# Side-chain choices in a minibinder for SepF

An exposed β-strand edge poses a chemical problem: a partner must replace the water around its backbone while accommodating both greasy and charged side chains nearby. Here that edge belongs to the cell division protein SepF from a Thermoplasmatales archaeon, and the partner is an 88-residue minibinder.

Target sequence: MINMFGRQKKGYIDLEETGVEKKEEAKMYVRIAEVHKYEDLKELIKHVYEGNMLVMDISPVSADSIEVERIINEMKRVASDVNGDIVGIDRNRFMITPAGVKVDRRKLKTY

Starting binder: SLEEELEAALQPLAKAVRKLVKKLGLPKDVVIEISVRDKNGETWTATPSAEEEPDEDDDDESFAELLEEFAEALDDVEAVFRRIIANQ

This is the structural model for those sequences.
């Protein structure tokens, strides 16, 4: 079952839709989102501090190497702050893990 | 329909995410949100359906293999999502 409304002018699909069997007290979010500019991190960082996992896609900004460096450095700091980790999935996509997770880098490319 | 295609693409993505969170020792009861932005700067978000996946599966896959599976599933979802947005 997909909780999607097809077109939303703003905001997110309502996860409290009737019939969804999610327990609010036990859930963790996995947020997968594009980053178009450094300022987009403001909302995404909140999810990481709340104990959630974030996957960010920096393809929209990838041609601006200064902006990319700012974005990656900020997210490395955030991952360190929560005792989590940041892992490159590929050239333009990064996963930030929540507290208590360290990824074994001997088997992965690090960005 | 494109919405049916998105629903179908979201299932492999949900499976890949749940394998990753299990491998990392994270809570298994997760809510997955994927967001893309249209040309007007508006954010579109989707959540895959919460289908039961066997949690007792063999976990011999490496983390790198799971990341590859995730990346492939994510590519498929993003492609369909972009087509939906283009047809609004």
């Amino acid at each position: 079952m997909i909780n999607m409304f097809g077109r939303q002018k703003k905001g997110y699909i309502d996860l409290e839709e009737t019939g969804v069997e999610k327990k609010e007290e036990a859930k963790m979010y996995v947020r997968i989102a594009e980053v178009h500019k450094y300022e987009d991190l403001k909302e995404l960082i909140k999810h990481v501090y709340e104990g959630n996992m974030l996957v960010m896609d920096i393809s929209p900004v990838s041609a601006d190497s200064i902006e990319v460096e700012r974005i990656i450095n900020e997210m490395k700091r955030v991952a360190s702050d929560v005792n989590g980790d940041i892992v490159g999935i590929d050239r333009n996509r990064f996963m930030i893990t929540p507290a208590g997770v360290k990824v074994d880098r001997r088997k992965l490319k690090t960005y | 329909s494109l919405e049916e295609e998105l629903e179908a693409a979201l299932q492999p993505l949900a499976k890949a995410v749940r394998k990753l969170v299990k491998k990392l020792g994270l809570p298994k009861d997760v809510v997955i949100e994927i967001s893309v932005r249209d040309k007007n700067g508006e954010t579109w978000t989707a959540t895959p359906s919460a289908e039961e996946e066997p949690d007792e599966d063999d976990d011999d896959e490496s983390f790198a293999e799971l990341l590859e599976e995730f990346a492939e599933a994510l590519d498929d979802v993003e492609a369909v999502f972009r087509r939906i947005i283009a047809n609004q």

All structures are models, and their binding effects are predicted rather than measured.

The starting binder pairs its first strand with the target's edge and rests two helices against the neighboring surface. Each candidate is compared with the parent sequence, the best design so far, and its substitutions are kept only if it is predicted to do better. Substitutions always refer to the binder, and target residues are labelled as such.

## R37H/T45Y/S49G

Q: What comes of changing both strands and a loop?

A: R37H/T45Y/S49G is predicted to be harmful. Binder Arg37 hydrogen-bonds to the backbone of target Glu34, lies against His36 and pairs with Asp40. The shorter, mostly neutral histidine keeps none of this, a plausible cost. Position 45 loses target Tyr12, position 49 stays out of contact, and the binder shifts.

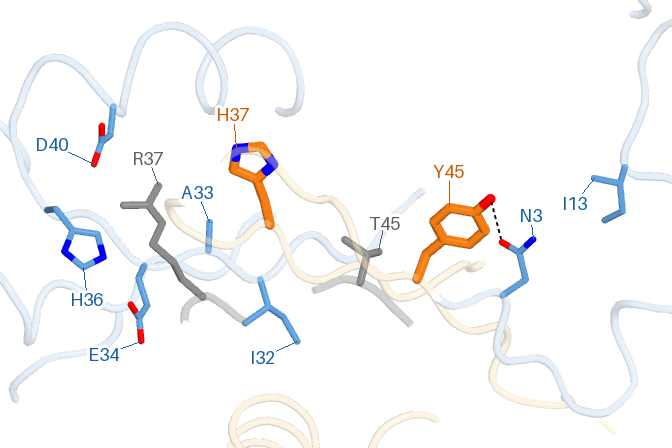
T45Y and R37H near target Asn3, Glu34, His36 and Asp40, with old side chains gray, new ones orange and the target blue. The close-ups each come from a single predicted structure, whose polar contacts are dashed; the text follows the consensus of the predictions, so the two can differ.

## L6D/W44F

Q: How do an acid in helix 1 and a smaller ring in strand 2 fare?

A: L6D/W44F is expected to hurt badly. Neither position steadily touches the target, before or after, yet the binder moves and its Glu33 loses a backbone hydrogen bond to target Val30. The substitutions may disturb the binder's own fold.

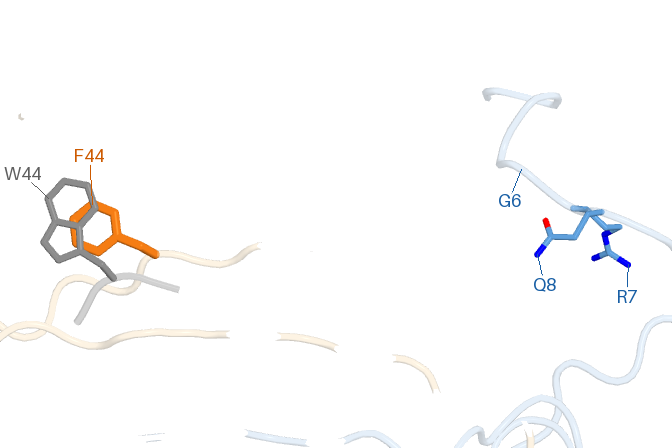
W44F with target Gly6, Arg7 and Gln8.

## R18A/L24I

Q: Does helix 1 accept alanine and isoleucine?

A: The model finds R18A/L24I strongly unfavorable. Position 18 has no lasting contact either way, while binder Ile24 keeps target Val101 and adds Met95. These contacts do not explain the result.

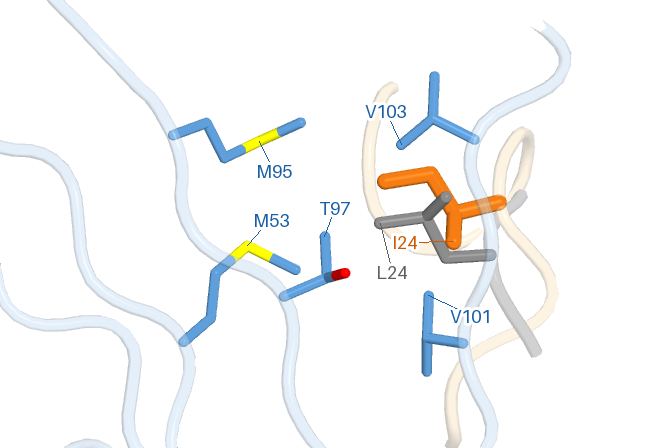
L24I among target Met53, Met95, Val101 and Val103.

## L6I/L74Y/R82V

Q: What follows from these three helix substitutions?

A: L6I/L74Y/R82V is predicted to be very harmful, and no reliable binding arrangement emerges. In the parent sequence, Leu6 is out of contact, Leu74 sits against target Ile32 and Arg93, and Arg82 pairs with target Glu34. Valine cannot form that salt bridge, and tyrosine may crowd the leucine's site.

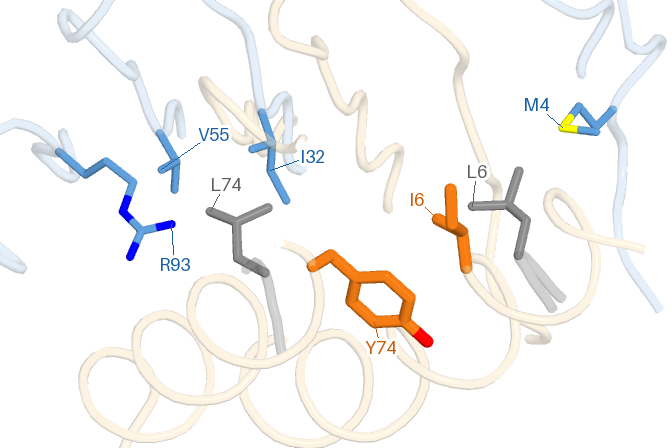
L74Y and L6I overlaid on the parent's pose, with target Met4, Ile32, Val55 and Arg93.

## L13A/F70R

Q: Can alanine and arginine replace two hydrophobic helix residues?

A: A large unfavorable effect is computed for L13A/F70R, with no dependable placement on the target. Binder Leu13 only grazes target Ile32, but Phe70 covers target Ile32, Val55 and Ile89. This greasy patch probably offers a charged arginine little in return for shedding water.

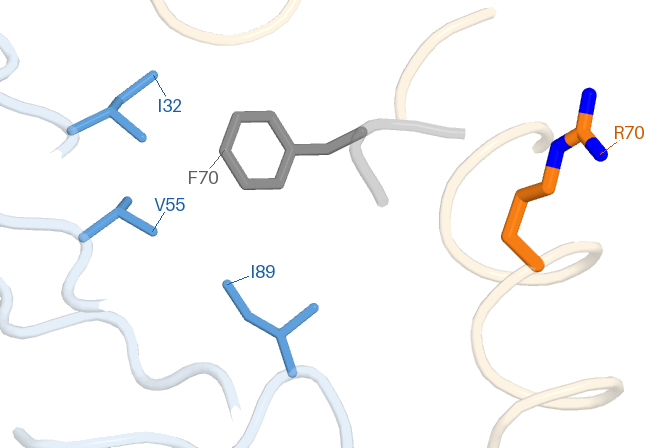
F70R overlaid on the parent's pose beside target Ile32, Val55 and Ile89.

## L13H/F63I

Q: What about histidine in helix 1 and isoleucine in helix 2?

A: L13H/F63I is expected to hurt greatly, and the complex cannot be modelled with confidence. Binder Phe63 spans target Met95, Val103 and Leu108, which may be too much for isoleucine. Replacing Leu13 with a polar ring could also upset the binder's packing.

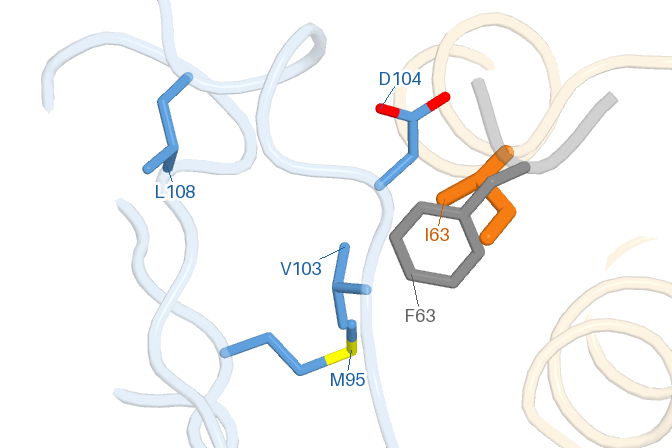
F63I with target Met95, Val103 and Leu108.

## V21L/V31I/I34L

Q: Does it matter which aliphatic side chains occupy helix 1 and strand 1?

A: V21L/V31I/I34L is predicted to be helpful and becomes the parent sequence. Binder Leu21 keeps target Met28 and reaches Met53. Binder Ile31 adds target Lys27 while retaining Tyr29 and its backbone bonds, and binder Leu34 stays on target Ile32. Binder Asp29 also gains a salt bridge to target Lys27. Slightly longer side chains may fill the interface better, though no single substitution can be credited.

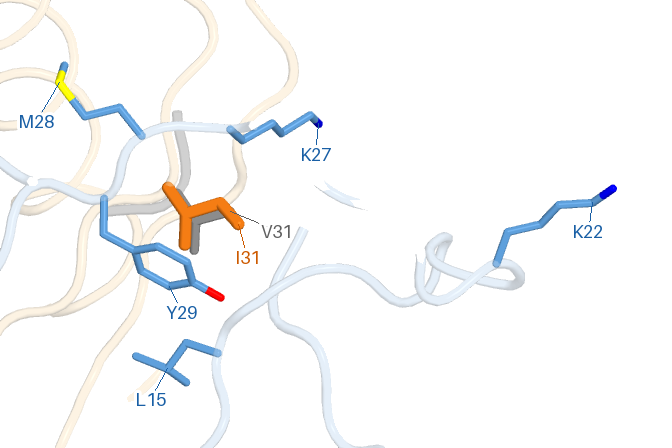
V31I beside target Lys27, Met28 and Tyr29.

## D29L/E42R/F63L

Q: How does the design take two leucines and a charge reversal?

A: D29L/E42R/F63L is computed to be highly unfavorable. Binder Leu29 touches target Glu25 and Ala26 and bonds to the Lys27 backbone, but the salt bridge is gone. Binder Leu63 keeps only Leu108 of the phenylalanine's target partners. Either loss could matter. Position 42 stays clear of the target, and the pose changes.

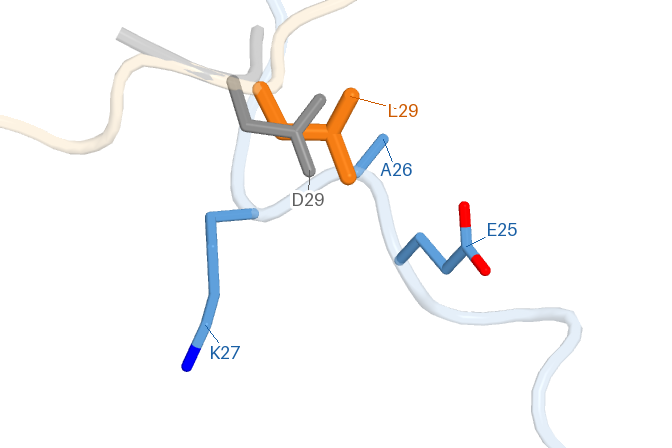
D29L with target Glu25, Ala26 and Lys27.

## R37T/A71Y

Q: What if strand 1 loses an arginine and helix 2 gains a tyrosine?

A: R37T/A71Y is expected to hurt. Where alanine made only glancing contact, binder Tyr71 hydrogen-bonds to target Asp90 and leans on Arg93. But binder Thr37 abandons target Glu34, His36 and Asp40, and the binder shifts. As with histidine, losing the arginine's reach and charge is a likely cost.

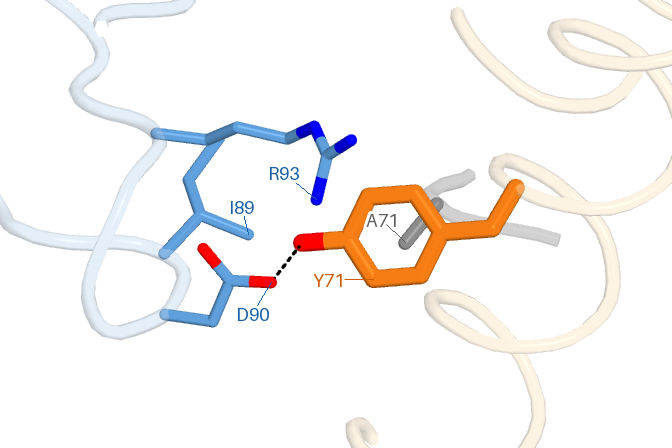
A71Y near target Ile89, Asp90 and Arg93.

## V17F/E51Y/L74W

Q: What do three new aromatic rings do?

A: V17F/E51Y/L74W is predicted to do substantial harm. Binder Phe17 keeps target Val30, and position 51 remains out of contact. Binder Trp74 adds target Val55 and Asp57 to the leucine's partners, but the binder moves and its Leu21 leaves target Met28. The extra bulk may displace existing packing.

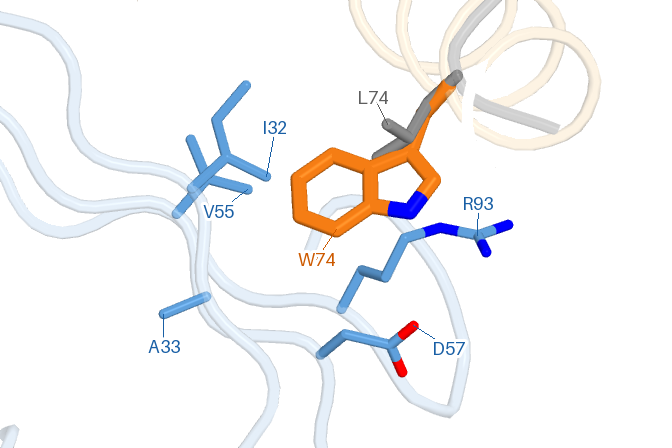
V17F's companion substitution L74W among target Ile32, Val55, Asp57 and Arg93.

## E7D/L10K

Q: How do a shorter acid and a lysine early in helix 1 fare?

A: E7D/L10K is computed to be favorable, and both substitutions join the parent sequence. Binder Glu7 merely brushes target Ile2, and neither new residue makes steady contact. The pose adjusts, with binder Glu33 now resting against target Tyr29. The contacts give no clear reason for the gain.

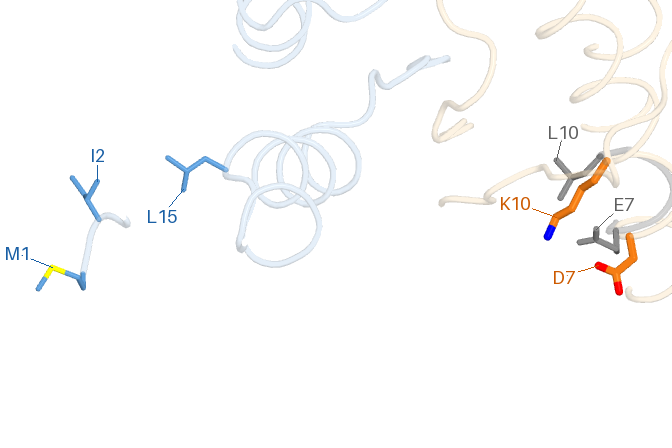
E7D and L10K with target Met1, Ile2 and Leu15.

## E33R/F70M

Q: What happens with a charge reversal in strand 1 and methionine in helix 2?

A: E33R/F70M is expected to hurt considerably. Binder Arg33 keeps the backbone bonds to target Val30 and Ile32, but puts a positive charge against target Arg31, the glutamate's salt-bridge partner. Binder Met70 retains target Val55 and Ile89 but misses Ile32. Repulsion and reduced coverage may both contribute.

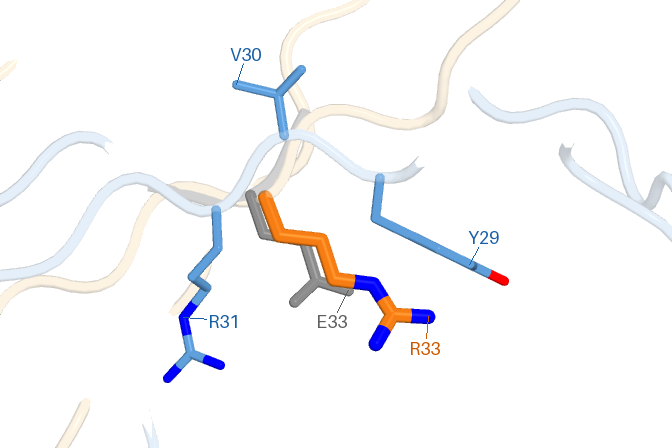
E33R by target Tyr29, Val30 and Arg31, with the old binder overlaid on the new pose.

## L34M/R82M

Q: Does methionine suit strand 1 and the end of helix 2?

A: L34M/R82M is predicted to be severely harmful, leaving no trustworthy pose. Binder Leu34 rests on target Ile32, where flexible methionine may fit less snugly. Position 82, as with valine earlier, loses the charge that pairs with target Glu34.

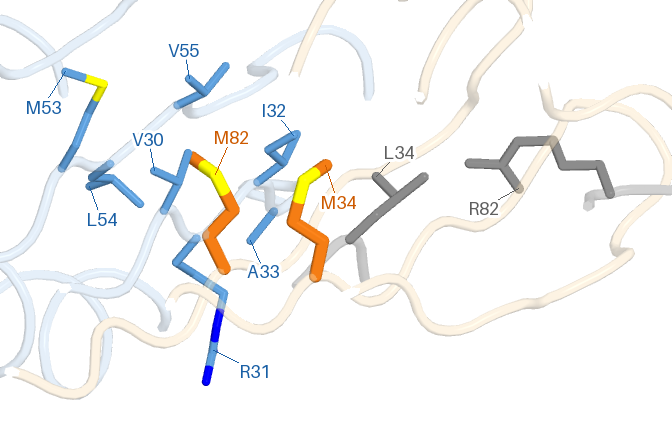
R82M and L34M overlaid on the parent's pose, with target Val30, Ile32, Ala33 and Val55.

## E68Y/F70W/A71E

Q: How does helix 2 respond to three closely spaced substitutions?

A: The computed effect of E68Y/F70W/A71E is very unfavorable. Binder Trp70, though larger than phenylalanine, loses target Ile32. Binder Glu71 gains a backbone hydrogen bond with target Arg93 but sits beside target Asp90, which probably repels it. Position 68 remains out of contact, and the binder shifts.

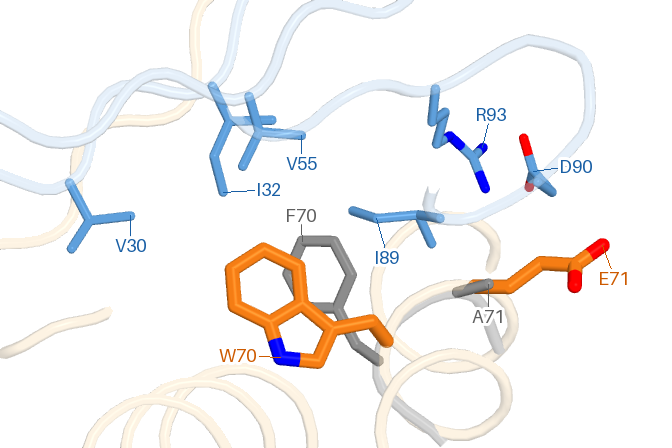
F70W and A71E near target Ile32, Val55, Ile89, Asp90 and Arg93, with the old binder overlaid on the new pose.

## I31E/E68N

Q: What results from adding an acid to strand 1 and removing one from helix 2?

A: I31E/E68N is predicted to be harmful. Binder Glu31 preserves the backbone bonds and the contact with target Tyr29, but forms no salt bridge to target Lys27 and no longer lies against it. Isoleucine may better suit the lysine's hydrocarbon stem. Neither residue at 68 steadily meets the target.

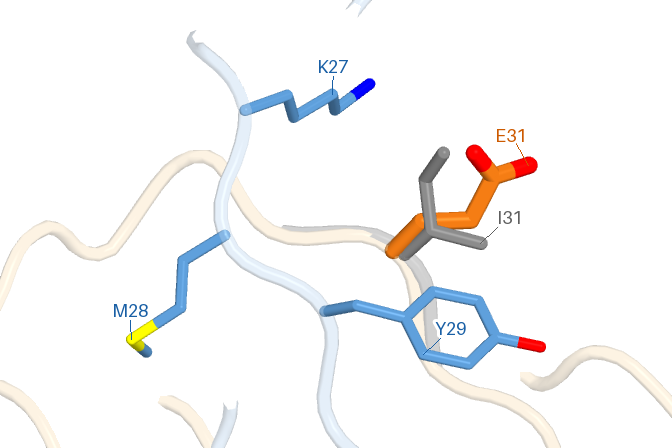
I31E with target Lys27, Met28 and Tyr29, the old binder overlaid on the new pose.

## V36Y/F70W

Q: How do larger side chains in strand 1 and helix 2 perform?

A: V36Y/F70W is expected to hurt markedly. Binder Tyr36 settles against target Glu34, which valine scarcely reaches. Binder Trp70 gains target Met95 but again loses Ile32, suggesting that shape matters more than size here.

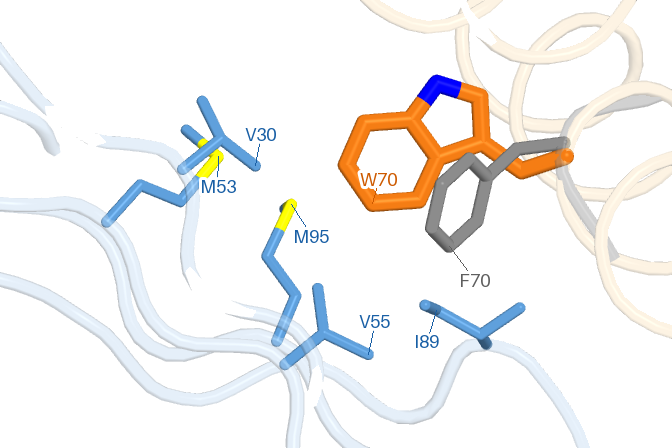
F70W among target Val55, Ile89 and Met95, with the old binder overlaid on the new pose.

## V30A/S35P

Q: What do alanine just before strand 1 and proline within it do?

A: V30A/S35P is computed to be deeply unfavorable. Proline has no backbone NH, and position 35 loses its hydrogen bonding with target Ile32. Binder Arg37 also loses its partners, as if the strand's end were peeling away. Binder Ala30 keeps target Met28 but no longer reaches target Val30.

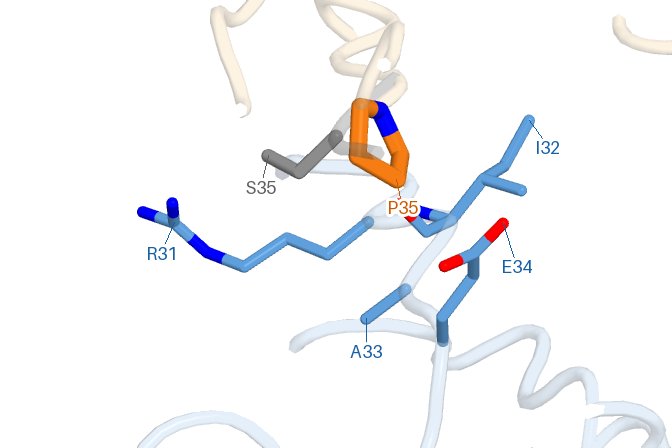
S35P alongside target Arg31, Ile32, Ala33 and Glu34.

## V36L/E51P

Q: What about leucine in strand 1 and proline in a loop?

A: V36L/E51P is expected to help and is carried into the parent sequence. Binder Leu36 lies against target Glu34, improving on valine's marginal contact. Tyrosine does so too in an unfavorable candidate, so that contact is no guarantee. Binder Pro51, like the glutamate, stays off the target but may stiffen its loop.

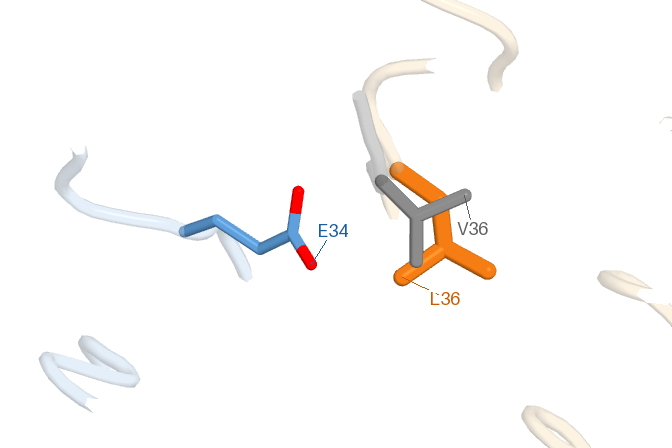
V36L beside target Glu34.

## I31F/L34M/L36Y

Q: Does strand 1 accept two rings and a methionine?

A: I31F/L34M/L36Y is predicted to be harmful. Binder Phe31 keeps target Tyr29 and its backbone bonds, but trades target Lys27 for Gly19, Lys22 and Lys23. Positions 34 and 36 retain their partners. The binder shifts and its Asp29 loses the salt bridge to target Lys27, perhaps because of the added bulk.

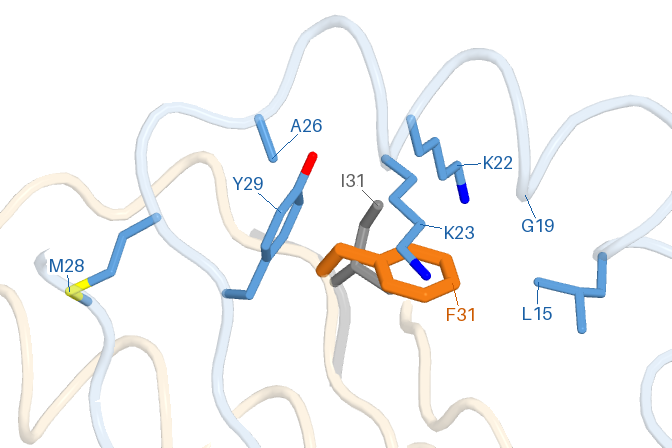
I31F near target Gly19, Lys22, Lys23 and Tyr29, with the old binder overlaid on the new pose.

## The resulting design

The best design combines V21L/V31I/I34L, E7D/L10K and V36L/E51P. It is predicted to bind far better than the starting sequence, with a confidently modelled interface.

Final binder: SLEEELDAAKQPLAKAVRKLLKKLGLPKDVIIELSLRDKNGETWTATPSAPEEPDEDDDDESFAELLEEFAEALDDVEAVFRRIIANQ

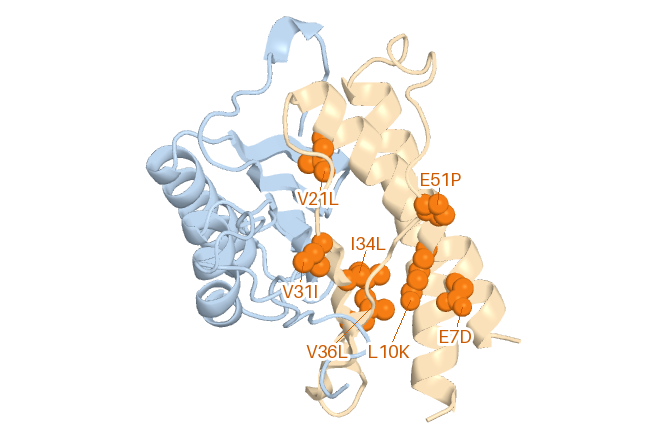
The final complex, with the target pale blue, the binder pale orange and side chains that differ from the start as orange spheres.

## What this target wants

Because every candidate changes several residues, preferences at single positions are inferences.

The predictions favor an unbroken strand pairing, with binder positions 31, 33 and 35 bonded to the backbone of target Met28, Val30 and Ile32. They favor medium-sized aliphatic side chains around it: Leu21, Val30, Ile31, Leu34, Leu36 and Leu74 on the binder. They also favor two binder phenylalanines, Phe63 on target Met95, Val103 and Leu108, and Phe70 on target Ile32, Val55 and Ile89.

At the rim, the favored designs match charges: binder Asp29 with target Lys27, binder Glu33 with target Arg31, binder Arg37 with target Asp40, and binder Arg82 with target Glu34.

The predictions argue against proline in the paired strand, like charges facing target Arg31 or Asp90, replacing either phenylalanine, and large rings at binder positions 31, 36 and 74. Added contacts alone do not ensure a predicted gain, and positions away from the target can matter in either direction.